# Editing an antibody against a DUF3168 domain-containing protein

The antibody covers a patch of helices and neighbouring loops on its target, a DUF3168 domain-containing protein, where nonpolar side chains lie among polar and charged ones. All structures and binding outcomes here are computed, not measured.

Target sequence: MTAEWEAFKARLGGHLVTANKVFPIVRKDGTGTVRTNYIVAKSAPPDRLDDGRAAGYQVPDSDKRFTFDVRIITTAADGLDIWMRAVFTQVLGHRLVVPGRRCTPIELVQNVEEGDGYDRAADLYYRDLSFRFWSRRGETP

Starting antibody Fv: VH: QVQLQESGPGLVKPSQTLSLTCSFSGFSLSTPLVFVGWIRQPSGKGLEWLAYIDDEDDKVYNPSLKSRLTISKDTSKNQVSLKITSVTAADTAVYFCARSYNEYPDYWGQGTLVTVSS VL: DIQMTQSTSSLSASVGDRVTITCRASQRIENHLAWYQQKPGKAVKLLIYYANKLESGVPSRFSGSGSGTDYTLTISSLQQEDFATYFCQQYWRVPLTFGQGTKLEIK

A model of the two together, with the target as the first chain:
Amino acid sequence: MTAEWEAFKARLGGHLVTANKVFPIVRKDGTGTVRTNYIVAKSAPPDRLDDGRAAGYQVPDSDKRFTFDVRIITTAADGLDIWMRAVFTQVLGHRLVVPGRRCTPIELVQNVEEGDGYDRAADLYYRDLSFRFWSRRGETP
Amino acid sequence: QVQLQESGPGLVKPSQTLSLTCSFSGFSLSTPLVFVGWIRQPSGKGLEWLAYIDDEDDKVYNPSLKSRLTISKDTSKNQVSLKITSVTAADTAVYFCARSYNEYPDYWGQGTLVTVSS
Amino acid sequence: DIQMTQSTSSLSASVGDRVTITCRASQRIENHLAWYQQKPGKAVKLLIYYANKLESGVPSRFSGSGSGTDYTLTISSLQQEDFATYFCQQYWRVPLTFGQGTKLEIK
Repeated sequence: MTAEWEAFKARLGGHLVTANKVFPIVRKDGTGTVRTNYIVAKSAPPDRLDDGRAAGYQVPDSDKRFTFDVRIITTAADGLDIWMRAVFTQVLGHRLVVPGRRCTPIELVQNVEEGDGYDRAADLYYRDLSFRFWSRRGETP
Repeated sequence: QVQLQESGPGLVKPSQTLSLTCSFSGFSLSTPLVFVGWIRQPSGKGLEWLAYIDDEDDKVYNPSLKSRLTISKDTSKNQVSLKITSVTAADTAVYFCARSYNEYPDYWGQGTLVTVSS
Repeated sequence: DIQMTQSTSSLSASVGDRVTITCRASQRIENHLAWYQQKPGKAVKLLIYYANKLESGVPSRFSGSGSGTDYTLTISSLQQEDFATYFCQQYWRVPLTFGQGTKLEIK
């Protein structure tokens, strides 16, 4: 688990709506997938270590790009927008506070319309979002 | 329209469990993103948020008090209840029931005074 | 936890005065701040949300401003019914936290 993931997870679950509702995998019980509103998100390693800047790959703890995938799950289709706004309030455009790092503002990578779906077996709606930022050497401003 | 009313014991002895009930009208706790819960105010002091419960029975507690708090609901009766175990004089306060729609308390009850005294 | 501080606990004023009440957060809260009015024996009333937006039914003499960590509530021409205690509250992160209150008293 990276410090960047821990900071992202803490932001994602920091709102009244999202508190206690962030899970690493789809929720299940003895009857199958749990039919409730929640978020699926889990840690991921940096997906890019250098984007062509002059710093070499041999520098330990170089600039790192993180992409964290988030799935919003709701029991009704109109809940997706409500939940997306709650998630955006906590993460979009904000800088994570990570000791020893200078994080860029979190950006949305995916169009929400392209990430929408319906799980017919569970009768659940979902929206897939991807958030991206750079974690650079230095202090967050 | 939206109204909340607290009901409590008035007086509780130290070490006992304090039980509070909020009865409300003008909305349903079945509504998505609606929270109902409790905020208290000790005499001459600021407000302290205790707990909320939502339409999916998900409970959010103030971490400083979580070990002593239990919030529950009865959606059919439009009621939310709070229990506080092992009370001390520090738990003497006016207890407010409040509603939030996804973010901040927008409707409050009038409050009920609970005194913890030997 | 985000601490909310109202440095003035009590303020005396007369009807017609312009009154300003301040609130400071221990960290940036991105305008996720509400103002409340409290009178003894009455339900607490929401006045302002999102730092500067007036709740429906609240008189326009109430206004909010500020950003980052520093926020203010202003009453432009004080009325008899405005003598009460005023609280700020942040909803940026759980736990929800309140300022200690500023009691507005008649001079």

Numbering runs sequentially along each chain and follows no antibody scheme. Antibody residues are marked heavy or light, and the CDRs are their binding loops. At the start, the heavy chain covers target L16, V17 and I82 and reaches the loop residues K21, T36 and N37. The light chain meets target R11, G14, L16, T89, Q90 and H94.

Each candidate is made from, and compared with, the best design so far, called the parent sequence.

## Heavy L33G

Q: What happens when this CDR-H1 leucine loses its side chain?

A: Predicted affinity is lower with heavy L33G. The leucine rests against target V17 and I82, a nonpolar patch that glycine has no side chain to cover. The candidate has no reliable pose, so this explanation is an inference.

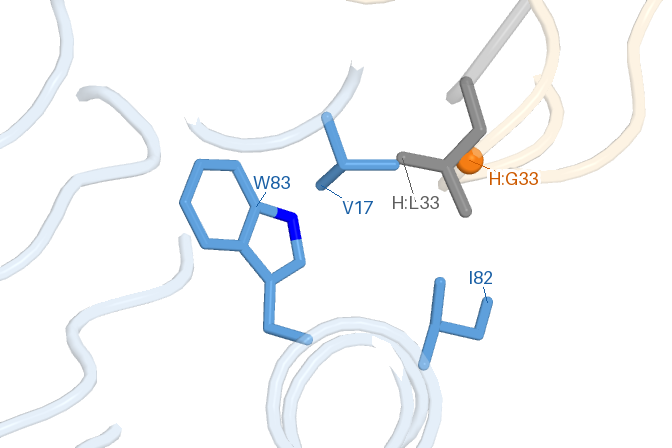
Heavy L33G near target V17, I82 and W83, with the old side chain in gray, the new in orange and target residues in blue. Here and below, any dashes link polar atoms that lie close in one sampled model; a bond that most other predictions lack is treated as absent in the text.

## Heavy V60I

Q: How does a slightly larger branched side chain fare in CDR-H2?

A: Heavy V60I is a better predicted binder and becomes the parent sequence. Valine touches target L16 and A19, while isoleucine in this model touches only A19. Its extra carbon may improve the nonpolar fit, but the contacts do not explain the gain.

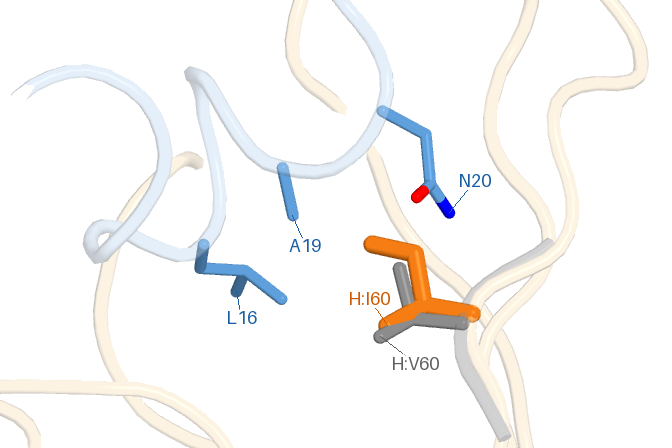
Heavy V60I beside target L16, A19 and N20.

## Heavy Y52M

Q: What follows from exchanging this CDR-H2 tyrosine for methionine?

A: With heavy Y52M, predicted affinity is far lower. Tyrosine lies against target L16, and the edited antibody cannot be placed with confidence. A flexible methionine probably lacks the broad, firm surface that the ring offers the leucine.

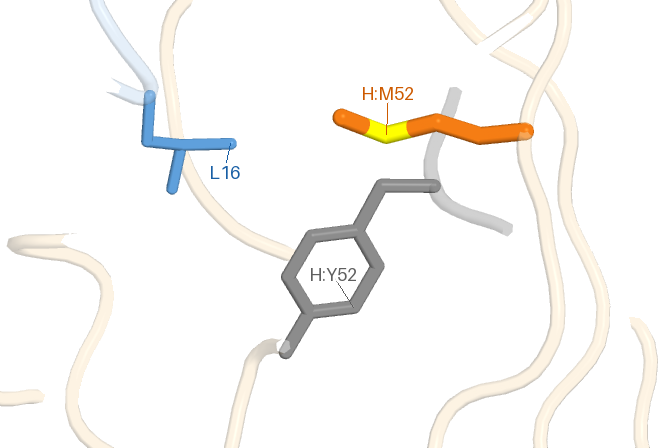
Heavy Y52M beside target L16.

## Heavy E56I

Q: How does isoleucine compare with glutamate at this CDR-H2 position?

A: Heavy E56I is a far poorer predicted binder. Glutamate forms a salt bridge with target K21, touches T36, and hydrogen-bonds to the side chain and backbone of N37. Isoleucine yields no dependable pose. It cannot make those polar bonds and presumably offers nothing in their place.

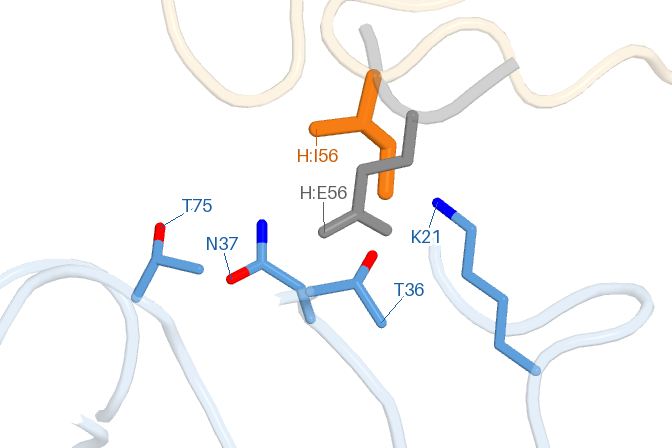
Heavy E56I with target K21, T36, N37 and T75.

## Heavy N102V

Q: What does valine do in place of this CDR-H3 asparagine?

A: Predicted affinity is far higher with heavy N102V, which is carried forward. Asparagine touches target V17, whereas valine sits against I82. Both are nonpolar helix residues, so a hydrocarbon side chain plausibly suits this spot better than an amide that prefers water.

Elsewhere, hydrogen bonds appear from heavy D58 to target N20 and from light R93 to target Q90. Light V94 settles against target G14, and light E30 leaves target H94.

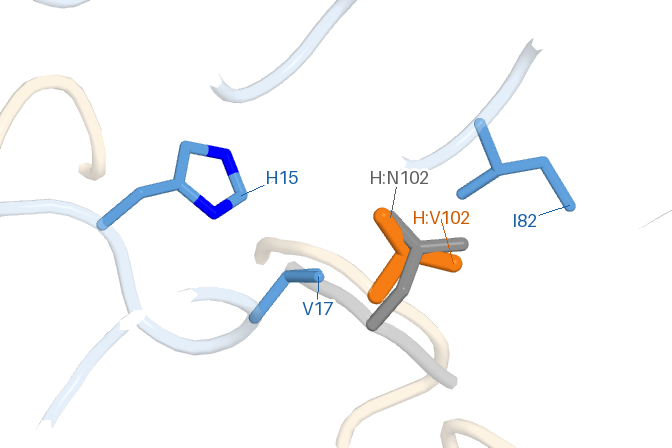
Heavy N102V among target H15, V17 and I82.

## Heavy D54E/I60T

Q: What comes of pairing a longer acid with a small polar residue in CDR-H2?

A: Heavy D54E/I60T makes a far poorer predicted binder. Glutamate keeps the salt bridge to target K21, but threonine makes no lasting contact where the parent's isoleucine now touches target L16 and A19. The pose shifts: heavy L33 moves from target V17 and I82 to A76 and D78, and heavy F35 loses target L16. Neither edit can be blamed alone.

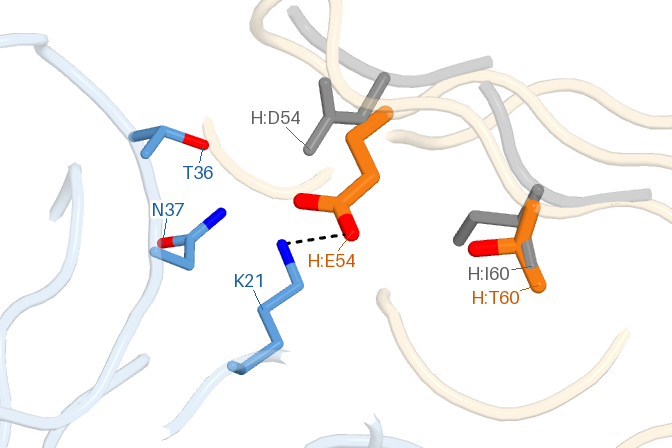
Heavy D54E/I60T near target K21, T36 and N37, with the old binder laid onto the new pose.

## Light R93W/V94H

Q: How do neighbouring aromatic side chains fare in CDR-L3?

A: For light R93W/V94H, predicted affinity is far lower. In the parent sequence, arginine hydrogen-bonds to target Q90, while valine touches target G14 and L16 and bonds backbone to backbone with G14. Bulky rings might disrupt this close approach, but there is no trustworthy pose to check, and the edits are not separated.

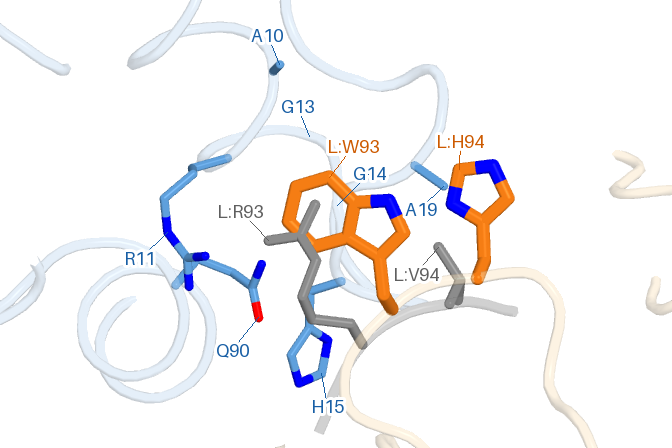
Light R93W/V94H with target residues including R11, G14, H15 and Q90.

## Heavy F35M

Q: What is the effect of replacing this CDR-H1 ring with methionine?

A: Heavy F35M is a far poorer predicted binder. Both side chains touch target L16, so that contact alone does not explain the drop. Although some contacts appear elsewhere, heavy V102 loses target I82 and light R93 loses its bond to target Q90. The rigid ring may help seat the wider interface.

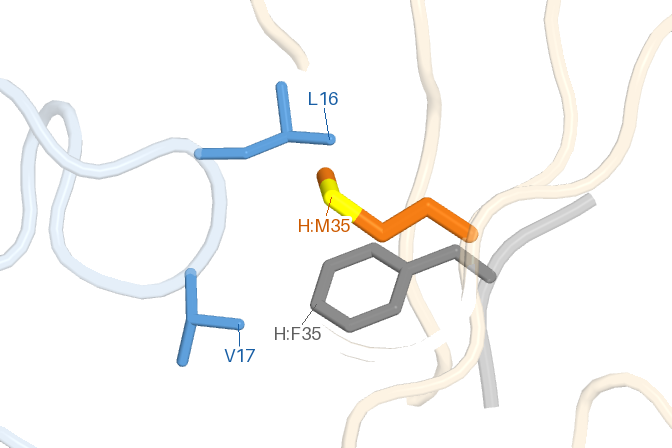
Heavy F35M beside target L16 and V17.

## Heavy E56Y

Q: What happens when the CDR-H2 glutamate becomes tyrosine?

A: Heavy E56Y leaves predicted affinity about unchanged, and the parent sequence stays. The bonds to target K21 and N37 give way to a ring lying against target R27, V34 and T36. Meanwhile, heavy D58 trades its bond to target N20 for salt bridges with K21 and R27. These replacements may compensate in a way that isoleucine cannot.

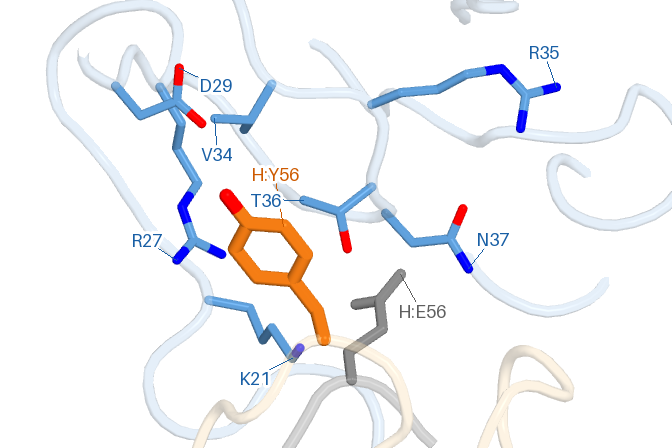
Heavy E56Y with target residues including K21, R27, V34, T36 and N37.

## Light R93H

Q: How does histidine compare with this CDR-L3 arginine?

A: Predicted affinity is far lower for light R93H. Arginine sits near the like charge of target R11 but hydrogen-bonds to Q90. Histidine touches target A10 and G14 instead, and heavy V102 loses target I82. Any relief from charge repulsion seems outweighed by the losses.

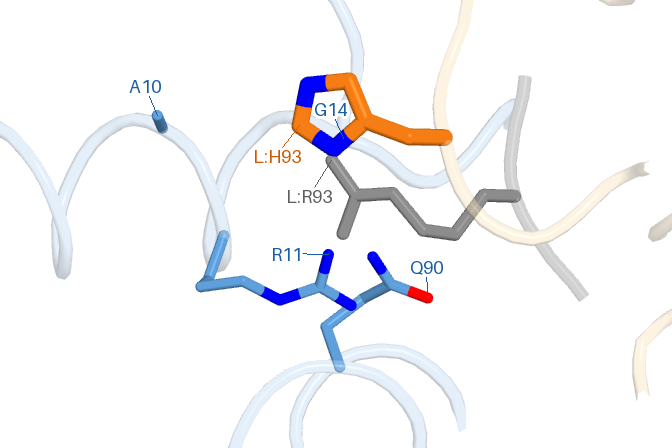
Light R93H among target A10, R11, G14 and Q90.

## Heavy Y52M

Q: How does this methionine fare now that the parent sequence carries heavy V102?

A: Heavy Y52M is again a far poorer predicted binder. The ring against target L16 is removed, and no reliable pose emerges. The same result in both backgrounds suggests that this contact depends on more than nonpolar character.

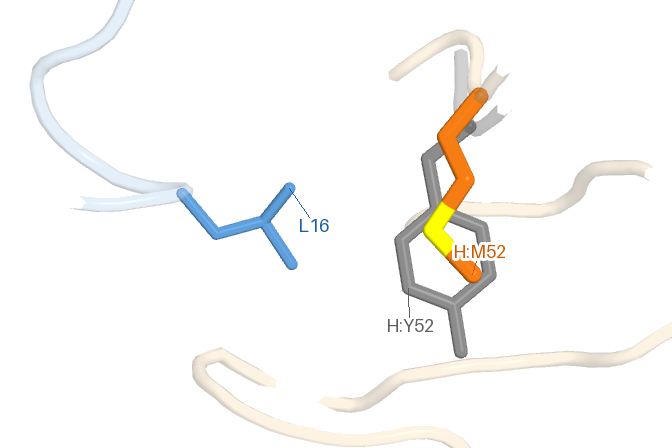
Heavy Y52M next to target L16.

## Heavy K59E/light W92D

Q: What results from placing acids in both CDR-H2 and CDR-L3?

A: Heavy K59E/light W92D has higher predicted affinity, and both edits enter the parent sequence. Heavy position 59 keeps its backbone hydrogen bond to target N20. Light position 92 keeps its own to target Q90, while giving up tryptophan's contacts with T89 and H94.

Added negative charge may suit a surface bearing target R11 and K21. However, no new contact explains the gain, and neither edit is tested alone.

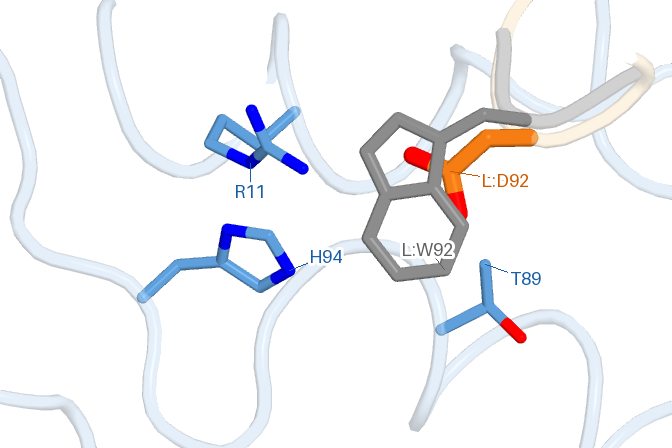
Light W92D near target R11, T89 and H94.

## Heavy D54Y/light L96V

Q: What do a ring in CDR-H2 and a shorter side chain in CDR-L3 do together?

A: Heavy D54Y/light L96V is a far poorer predicted binder. Tyrosine gives up aspartate's salt bridge to target K21 and only grazes N37 and W83. Valine loses leucine's contact with target L16. Heavy E56 also parts from target K21, so a new salt bridge from light D92 to target R11 appears insufficient. Either edit could be responsible.

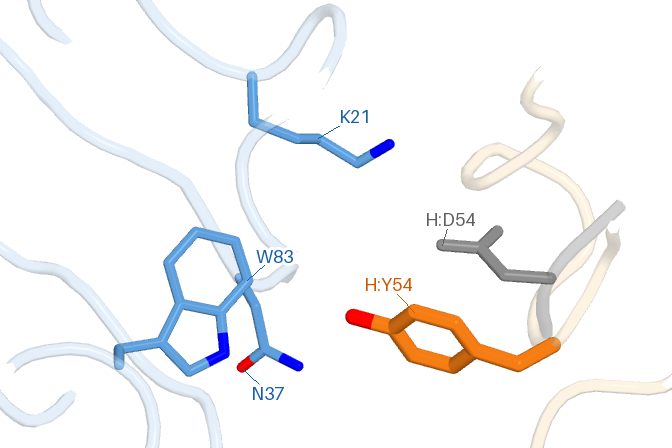
Heavy D54Y with target K21, N37 and W83.

## Heavy D54F/V102W

Q: How do large aromatic residues fare in CDR-H2 and CDR-H3?

A: Predicted affinity is far lower with heavy D54F/V102W. Tryptophan exchanges valine's contact with target I82 for a spread across H15, V17, R85 and A86. Phenylalanine finds no stable partner, and target K21 loses its salt bridges to heavy positions 54 and 56. Those losses may outweigh the broader coverage, though tryptophan's own effect is unknown.

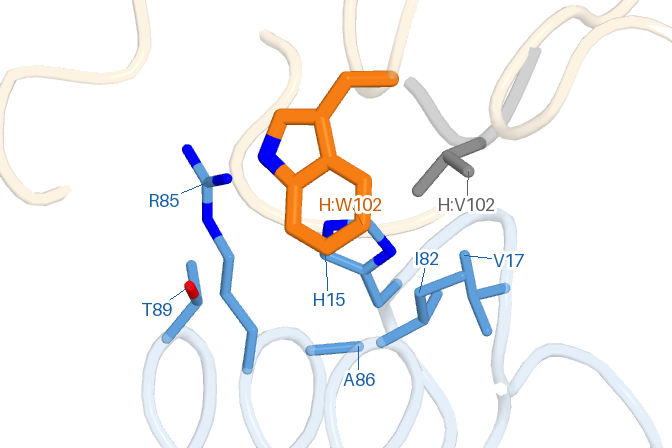
Heavy V102W among target H15, V17, I82, R85, A86 and T89.

## Heavy L33G

Q: What does glycine in CDR-H1 do in the current parent sequence?

A: Once more, heavy L33G is a poorer predicted binder. Leucine covers target V17 and I82, whereas glycine only brushes I82. Heavy F35 picks up target V17, but heavy E56 loses its salt bridge to target K21. This supports the inference that nonpolar bulk is useful here.

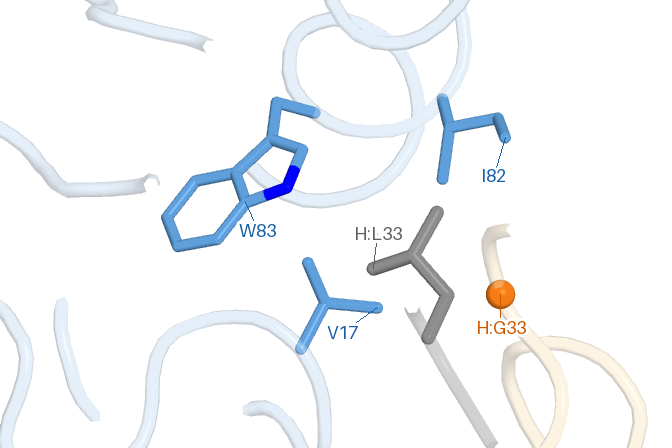
Heavy L33G beside target V17, I82 and W83.

## Light R93A

Q: What happens when the CDR-L3 arginine is shortened to alanine?

A: Light R93A lowers predicted affinity. Arginine now lies along target R11, hydrogen-bonding to its backbone and to Q90. Alanine scarcely reaches target R11, G14 and Q90. As with histidine, the result suggests that arginine's reach and bonding outweigh the nearby like charge.

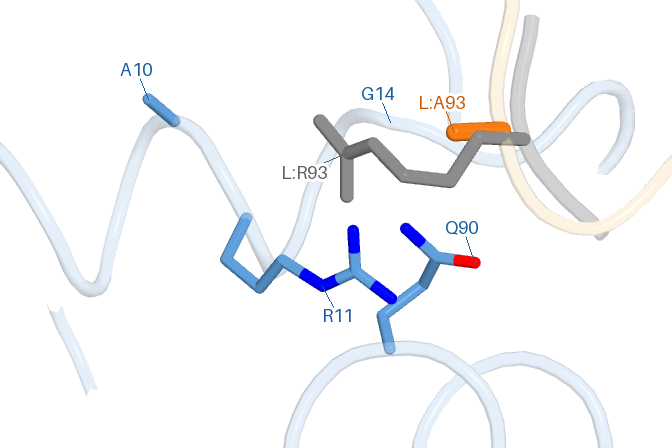
Light R93A with target A10, R11, G14 and Q90.

## Heavy D54R/Y101V

Q: What follows from reversing a CDR-H2 charge and shrinking a CDR-H3 residue?

A: Heavy D54R/Y101V is a poorer predicted binder. Arginine hydrogen-bonds to the backbone of target V17 and A19, but puts positive charge against K21 where there was a salt bridge. Valine loses tyrosine's faint contact with target I82. The charge reversal is a plausible cause, but it is not isolated.

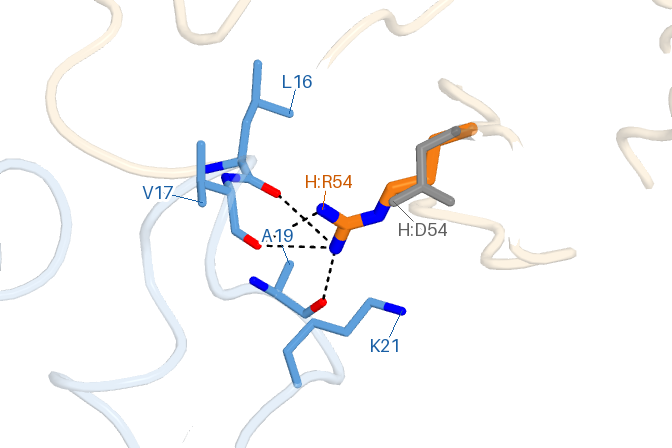
Heavy D54R near target L16, V17, A19 and K21.

## The resulting design

The best design carries heavy K59E/V60I/N102V and light W92D. Its modelled interface is confident, and its predicted affinity is far higher than that of the start.

Final sequence: VH: QVQLQESGPGLVKPSQTLSLTCSFSGFSLSTPLVFVGWIRQPSGKGLEWLAYIDDEDDEIYNPSLKSRLTISKDTSKNQVSLKITSVTAADTAVYFCARSYVEYPDYWGQGTLVTVSS VL: DIQMTQSTSSLSASVGDRVTITCRASQRIENHLAWYQQKPGKAVKLLIYYANKLESGVPSRFSGSGSGTDYTLTISSLQQEDFATYFCQQYDRVPLTFGQGTKLEIK

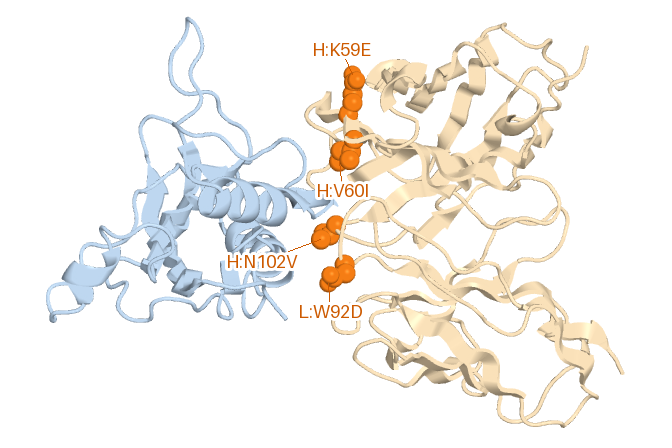
The whole final complex, with the target pale blue, the binder pale orange and side chains that differ from the start as orange spheres.

## What this target wants from a binder

The predictions favor nonpolar cover over target L16, V17 and I82. Around L16, that means rings at heavy 35 and 52, accompanied by heavy I60, light V94 and light L96. Toward V17 and I82, it means leucine at heavy 33 and valine at heavy 102, the source of the largest gain.

At the polar loops, they favor heavy D54 and E56 facing target K21. Tyrosine does about as well at heavy 56, and the evidence for heavy D54 comes only from paired edits. In CDR-L3, they favor light R93 reaching target Q90, alongside backbone bonds from light 92 and 94 to target Q90 and G14. Acids at heavy 59 and light 92 are favored as a pair.

The predictions argue against methionine in place of the rings on target L16, glycine at heavy 33, isoleucine at heavy 56, and histidine or alanine at light 93. They also caution against combinations that remove the salt bridges to target K21 without replacing them.